Biochemist: The target is a DUF86 domain-containing protein from Methanomicrobiales: MKDAMLYLIHIRECTDRIARYTQGGKEAFLADEMIQDAVLRNLQTLAESTQRLDEGLKVNHPEIDWRGISGFRNILVHQYLSVNPLRVWNVIEQYLPLLAGTVARMLEEIGDE

The starting nanobody, numbered sequentially along its chain, is: QVKLEESGGGLVQAGGSLRLSCAASERSVSDYAMAWFRQAPGAEREFVAVILSNGVITYYADSVKGRFTISRDNAKVTVYLQMNNLKREDTAVYFCAVAAFALPKLIVEDVDYWGQGTQVTVSS

Structural biologist: All structures and binding effects here are computed estimates that experiments would need to confirm.

Biochemist: If the nanobody carried S53A, would it beat the starting design at binding the target?

Structural biologist: Probably not; they're predicted to be even. S53 in CDR2 hydrogen-bonds to the target's D65, while alanine, lacking the hydroxyl, keeps no steady contact. Other contacts shift too, so either the bond contributes little or the rearrangement compensates. The starting design remains the current lead.

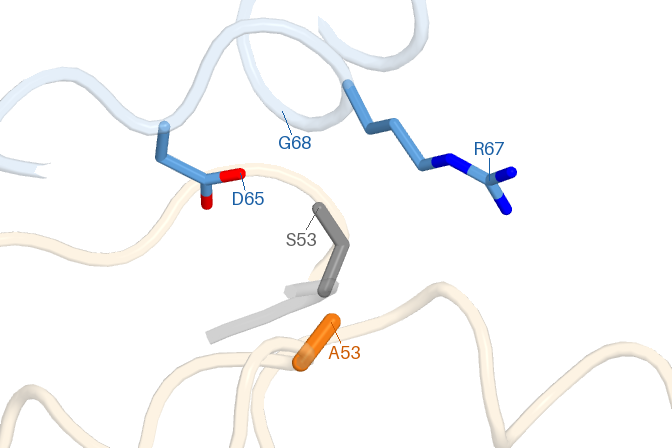
S53A near target D65, R67 and G68, with the old side chain gray, the new one orange and target residues blue. These views use one predicted model apiece and draw its polar contacts as dashes; the text follows the consensus of the predictions, so the two can differ.

Biochemist: Does the S30N candidate hold onto the target as well as before?

Structural biologist: Yes, about as well in the predictions, so the lead stays. S30 in CDR1 makes a backbone hydrogen bond to the target's R67. The variant's pose is uncertain, so I can't say whether asparagine preserves it.

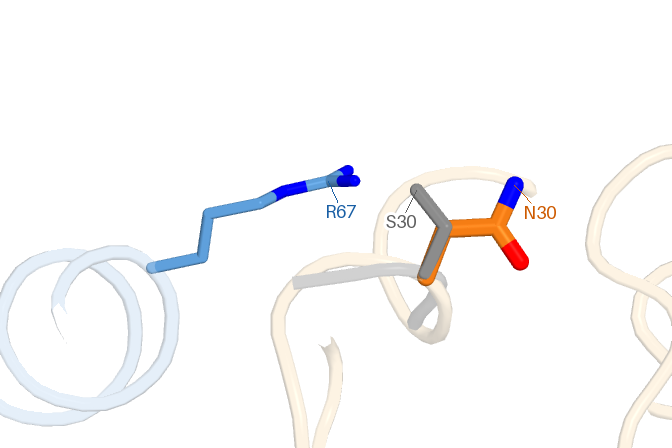
S30N near target R67.

Biochemist: Which direction does affinity move with Y113F?

Structural biologist: Predicted affinity stays put, and so does the lead. Y113 in CDR3 hydrogen-bonds to the target's Q79. Phenylalanine lacks the hydroxyl and only grazes target I75, which suggests that the bond is dispensable.

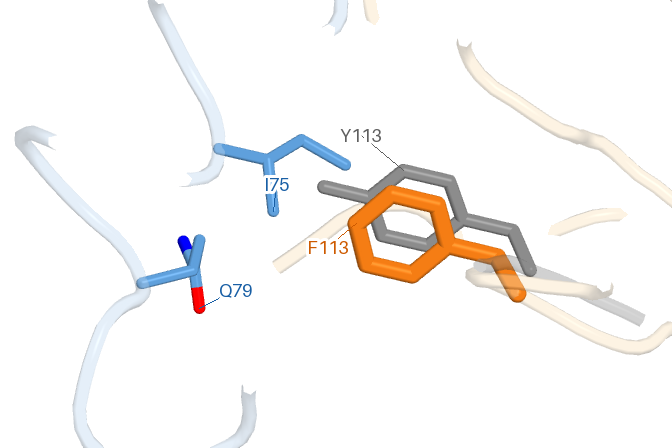
Y113F near target I75 and Q79.

Biochemist: Would a K105V candidate outdo the current lead?

Structural biologist: Probably not; the computed result is a tie, and we leave it aside. K105 in CDR3 has a backbone hydrogen bond to the target's Q94. Valine can't be placed reliably, though the tie suggests lysine's charge isn't essential.

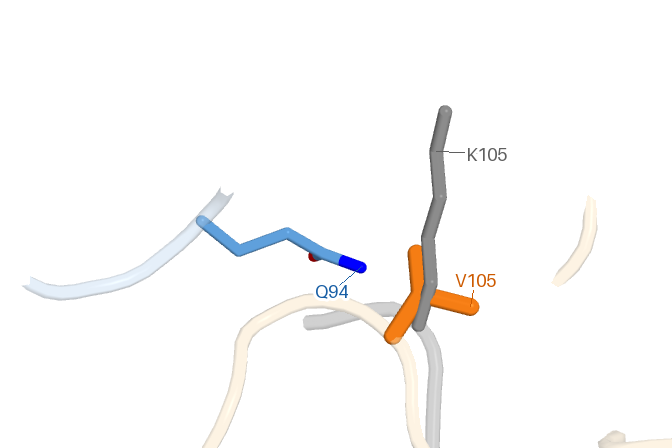
K105V near target Q94.

Biochemist: Back in CDR1, is the grip as good with S30A?

Structural biologist: Yes, just as good as modelled, with no change of lead. Alanine keeps the backbone hydrogen bond to target R67. With asparagine also tolerated, the serine side chain seems to matter little.

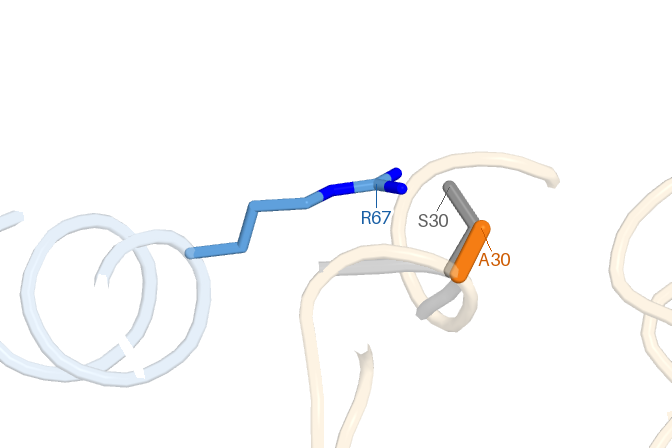
S30A near target R67.

Biochemist: Where does D31L take the affinity?

Structural biologist: Nowhere, by the predictions, so we keep aspartate. D31 in CDR1 forms a salt bridge with the target's R67 and a backbone-to-backbone hydrogen bond with G68. Leucine loses both and merely brushes R67. Perhaps those bonds barely repay the cost of shedding water, but the contacts alone don't explain the tie.

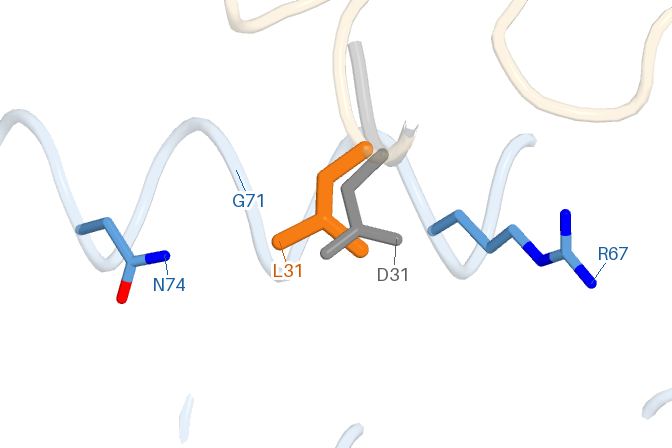
D31L near target R67, G71 and N74.

Biochemist: If Y32L were built, would it bind better than the lead?

Structural biologist: Probably not; they're expected to be level, and the lead stands. The Y32 ring in CDR1 rests against the target's helical G71. I have no dependable pose for leucine, but an aromatic ring doesn't appear necessary.

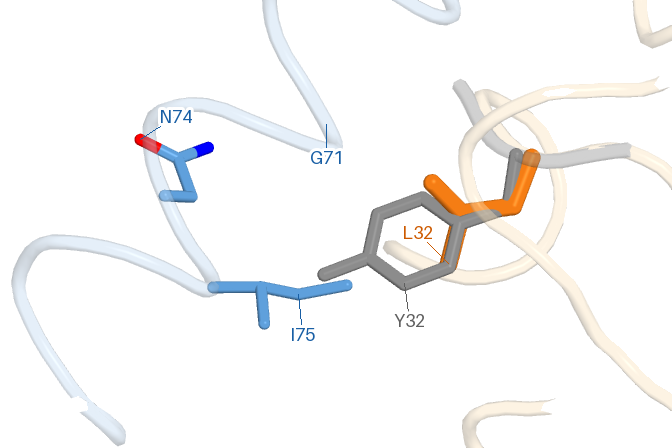
Y32L near target G71, N74 and I75.

Biochemist: Does the nanobody hold on as well with L103Y?

Structural biologist: Yes, equally well in the model, so the lead is unchanged. L103 in CDR3 lies against the target's N90 and Q94, and tyrosine does the same. Binder I107 gains contact with target L86 and N90, while binder A102 loses target D65. The larger side chain apparently fits without adding anything overall.

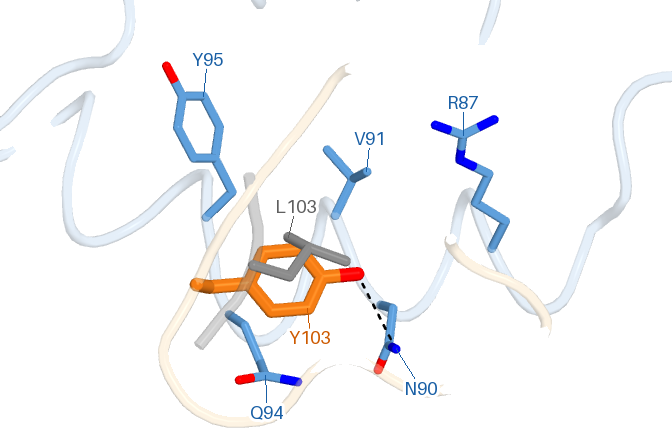
L103Y near target R87, N90, V91, Q94 and Y95.

Biochemist: Which way does A100V move the affinity?

Structural biologist: Upward, in the predictions. A100 in CDR3 touches the target's F72, whereas valine settles against G71 and I75 on the same helix. Glycine leaves room on a helix surface, and valine's branched, nonpolar side chain plausibly fills it while meeting the isoleucine. Binder L103 also reaches target Y95. The gain comes even though binder Y32 leaves target G71 and S53 loses its bond to target D65. A100V becomes the current lead.

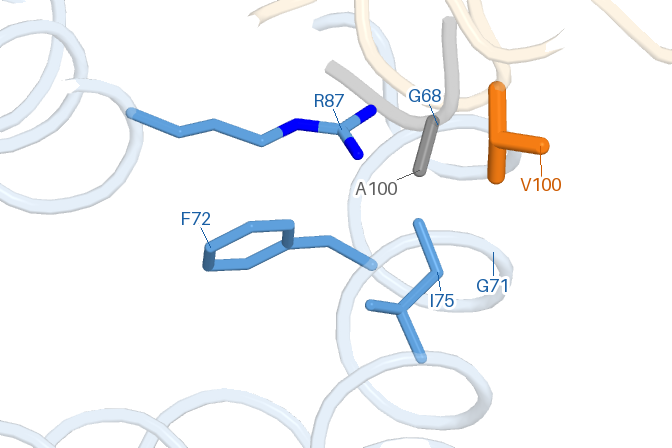
A100V near target G68, G71, F72, I75 and R87.

Biochemist: Would adding P104D beat that lead?

Structural biologist: Probably not; it's predicted to fall far short, so proline stays. P104 in CDR3 sits against the target's Q94, and the aspartate variant has no trustworthy pose. Proline restricts the backbone, so my inference is that the swap loosens the loop while putting a charge where a nonpolar ring fits.

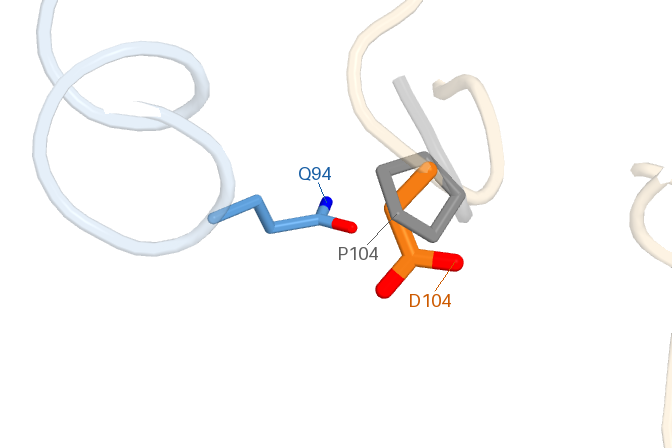
P104D near target Q94, with the variant laid onto the earlier design's pose.

Biochemist: Does A102M hold on as well as the lead?

Structural biologist: No, it's expected to hold less well, and we drop it. A102 in CDR3 only skims the target's D65. There may be too little room for methionine's long side chain, though the variant's pose is too uncertain to show that.

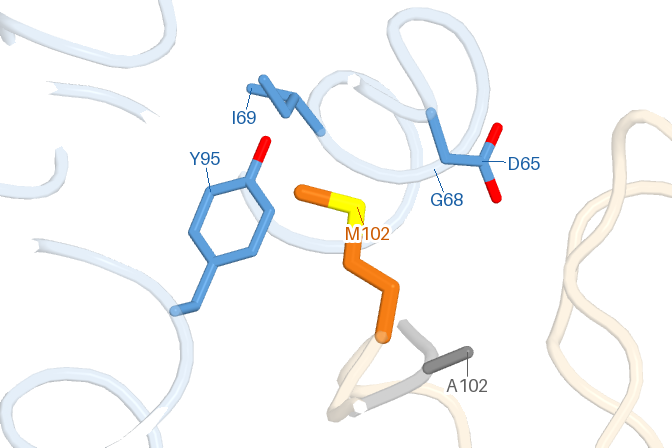
A102M near target D65, G68, I69 and Y95.

Biochemist: What happens to affinity with D112W?

Structural biologist: The computed affinity goes down, so the lead stays. D112 in CDR3 forms a salt bridge with the target's R87. Tryptophan's placement is unclear, but a bulky, neutral ring can't supply the negative charge, which may explain the loss.

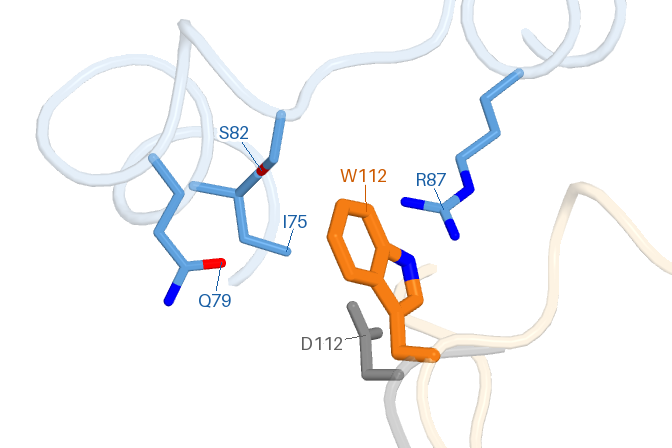
D112W near target I75, Q79, S82 and R87.

Biochemist: Would an F101L candidate bind better than the current lead?

Structural biologist: Most likely yes, and by a large predicted margin. F101 in CDR3 nestles among the target's G68, I69, F72, V91 and Y95, a mostly hydrophobic patch between helices. Leucine reaches the same residues, and neighbouring binder A102 gains a backbone hydrogen bond to target D65. The smaller, more flexible side chain may fit more comfortably and let the loop settle. F101L joins A100V in the lead.

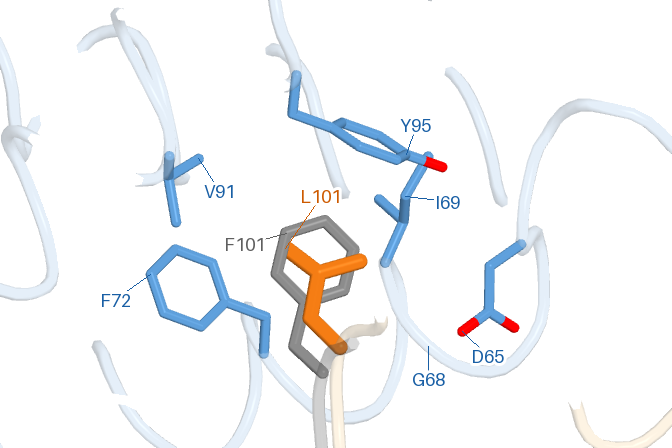
F101L near target D65, G68, I69, F72, V91 and Y95.

Biochemist: Does that lead keep its hold with D112T?

Structural biologist: No, the modelled hold is far weaker, so aspartate stays. Threonine makes only glancing contact with target R87 in place of the salt bridge, and binder A102 loses its bond to target D65. A large and a small neutral replacement both fare worse, which points to the charge as what matters.

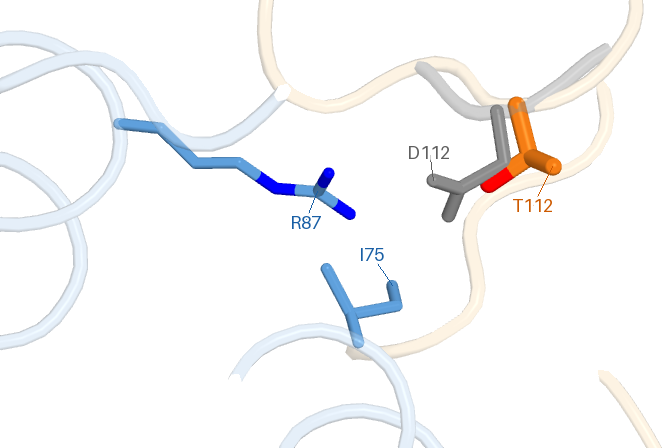
D112T near target I75 and R87.

Biochemist: In which direction does L103G shift affinity?

Structural biologist: Upward, as computed. By now L103 lies against the target's N90, V91, Q94 and Y95, while glycine scarcely reaches Y95. Binder N54 gains a hydrogen bond to the backbone of target P62, binder K105 trades its backbone bond to target Q94 for packing there, and binder A102 loses its bond to target D65. Since tyrosine merely matched leucine earlier, bulk here seems to earn little. Glycine's backbone freedom may help the nanobody reseat, though the contacts don't establish that. L103G is carried forward.

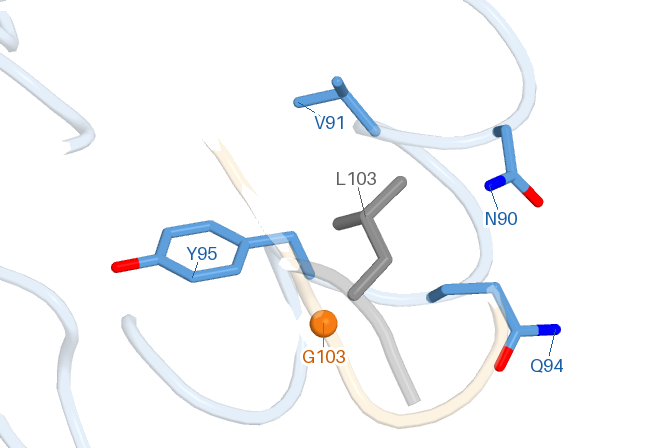
L103G near target N90, V91, Q94 and Y95.

Biochemist: Would I57V improve on the new lead?

Structural biologist: Probably not; they come out even in the predictions, and we keep isoleucine. I57 in CDR2 leans on E63 in a target loop. The shorter valine only brushes that residue and P62, apparently at little cost.

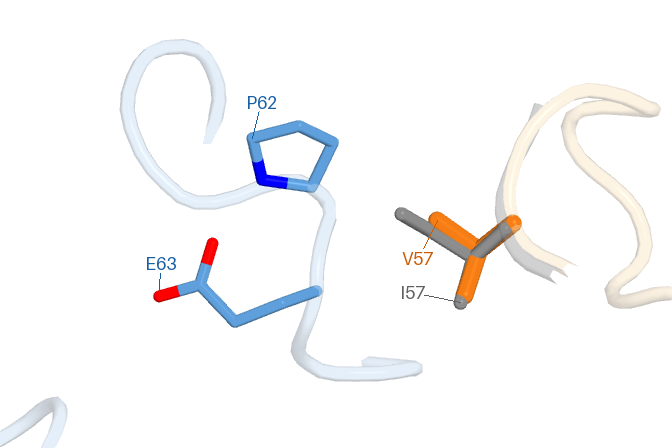
I57V near target P62 and E63.

Biochemist: And with I57L, does it hold on as well?

Structural biologist: No, less well by prediction, so isoleucine stays again. Leucine still lies against target E63, so the contacts don't explain the drop. Isoleucine and valine both branch at the beta carbon, unlike leucine, and that shape may suit the local backbone.

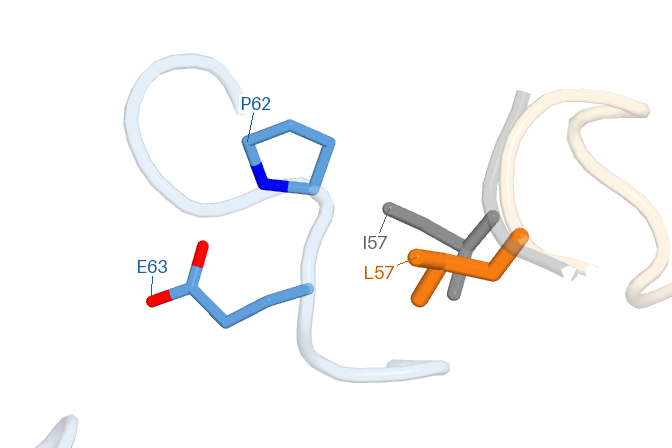
I57L near target P62 and E63.

Biochemist: Where does affinity go with L52I?

Structural biologist: The predicted affinity rises. In the current lead, L52 in CDR2 hardly meets the target's E63 and D65. Isoleucine rests against D65, and binder S53 regains its hydrogen bond to that residue. The different branching probably seats CDR2 more snugly, although S53A suggests the bond alone may not account for the gain. L52I is kept.

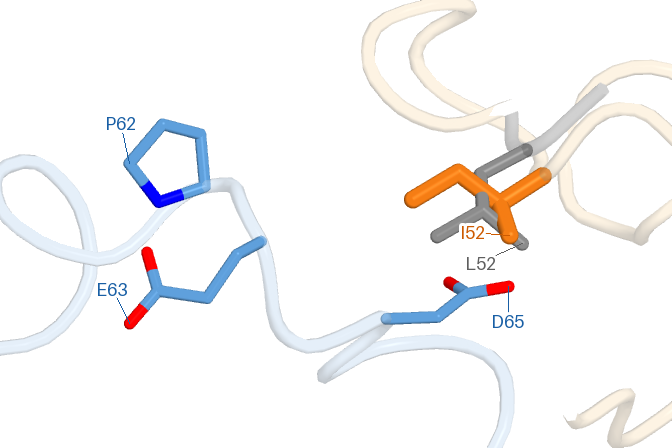
L52I near target P62, E63 and D65.

Biochemist: Which design is best overall?

Structural biologist: The one combining L52I, A100V, F101L and L103G. It's predicted to bind far better than the start, and its interface is modelled with confidence: QVKLEESGGGLVQAGGSLRLSCAASERSVSDYAMAWFRQAPGAEREFVAVIISNGVITYYADSVKGRFTISRDNAKVTVYLQMNNLKREDTAVYFCAVAVLAGPKLIVEDVDYWGQGTQVTVSS

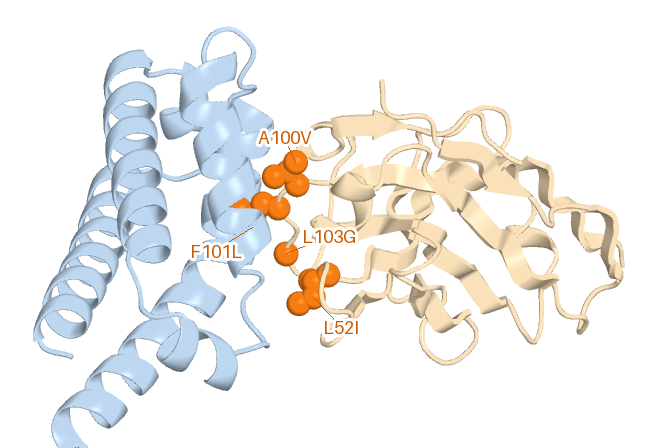
The whole final complex, with the target pale blue, the binder pale orange and the side chains that differ from the start as orange spheres.

Biochemist: So what does this target want from a binder?

Structural biologist: The predictions favor a well-fitted nonpolar centre in CDR3: leucine at 101 in the patch around target I69, F72, V91 and Y95, and valine at 100 against target G71 and I75. The following turn does best with alanine at 102, glycine at 103 and proline at 104, which meets target Q94 and L98. Aspartate at 112 supplies a negative charge for target R87. Binder I107, E109 and D110 also line the target helix bearing L86, R87 and N90, though their contributions are untested.

In CDR2, the predictions favor beta-branched side chains: isoleucine at 52 against target D65, and isoleucine or valine at 57 beside target E63. Binder positions 30, 31, 32, 53, 105 and 113 tolerate the swaps tried, so a hydrogen bond or salt bridge in a model isn't necessarily important. The changes to avoid, on these predictions, are removing the charge at 112, replacing proline 104 with aspartate, enlarging 102 to methionine and putting leucine at 57.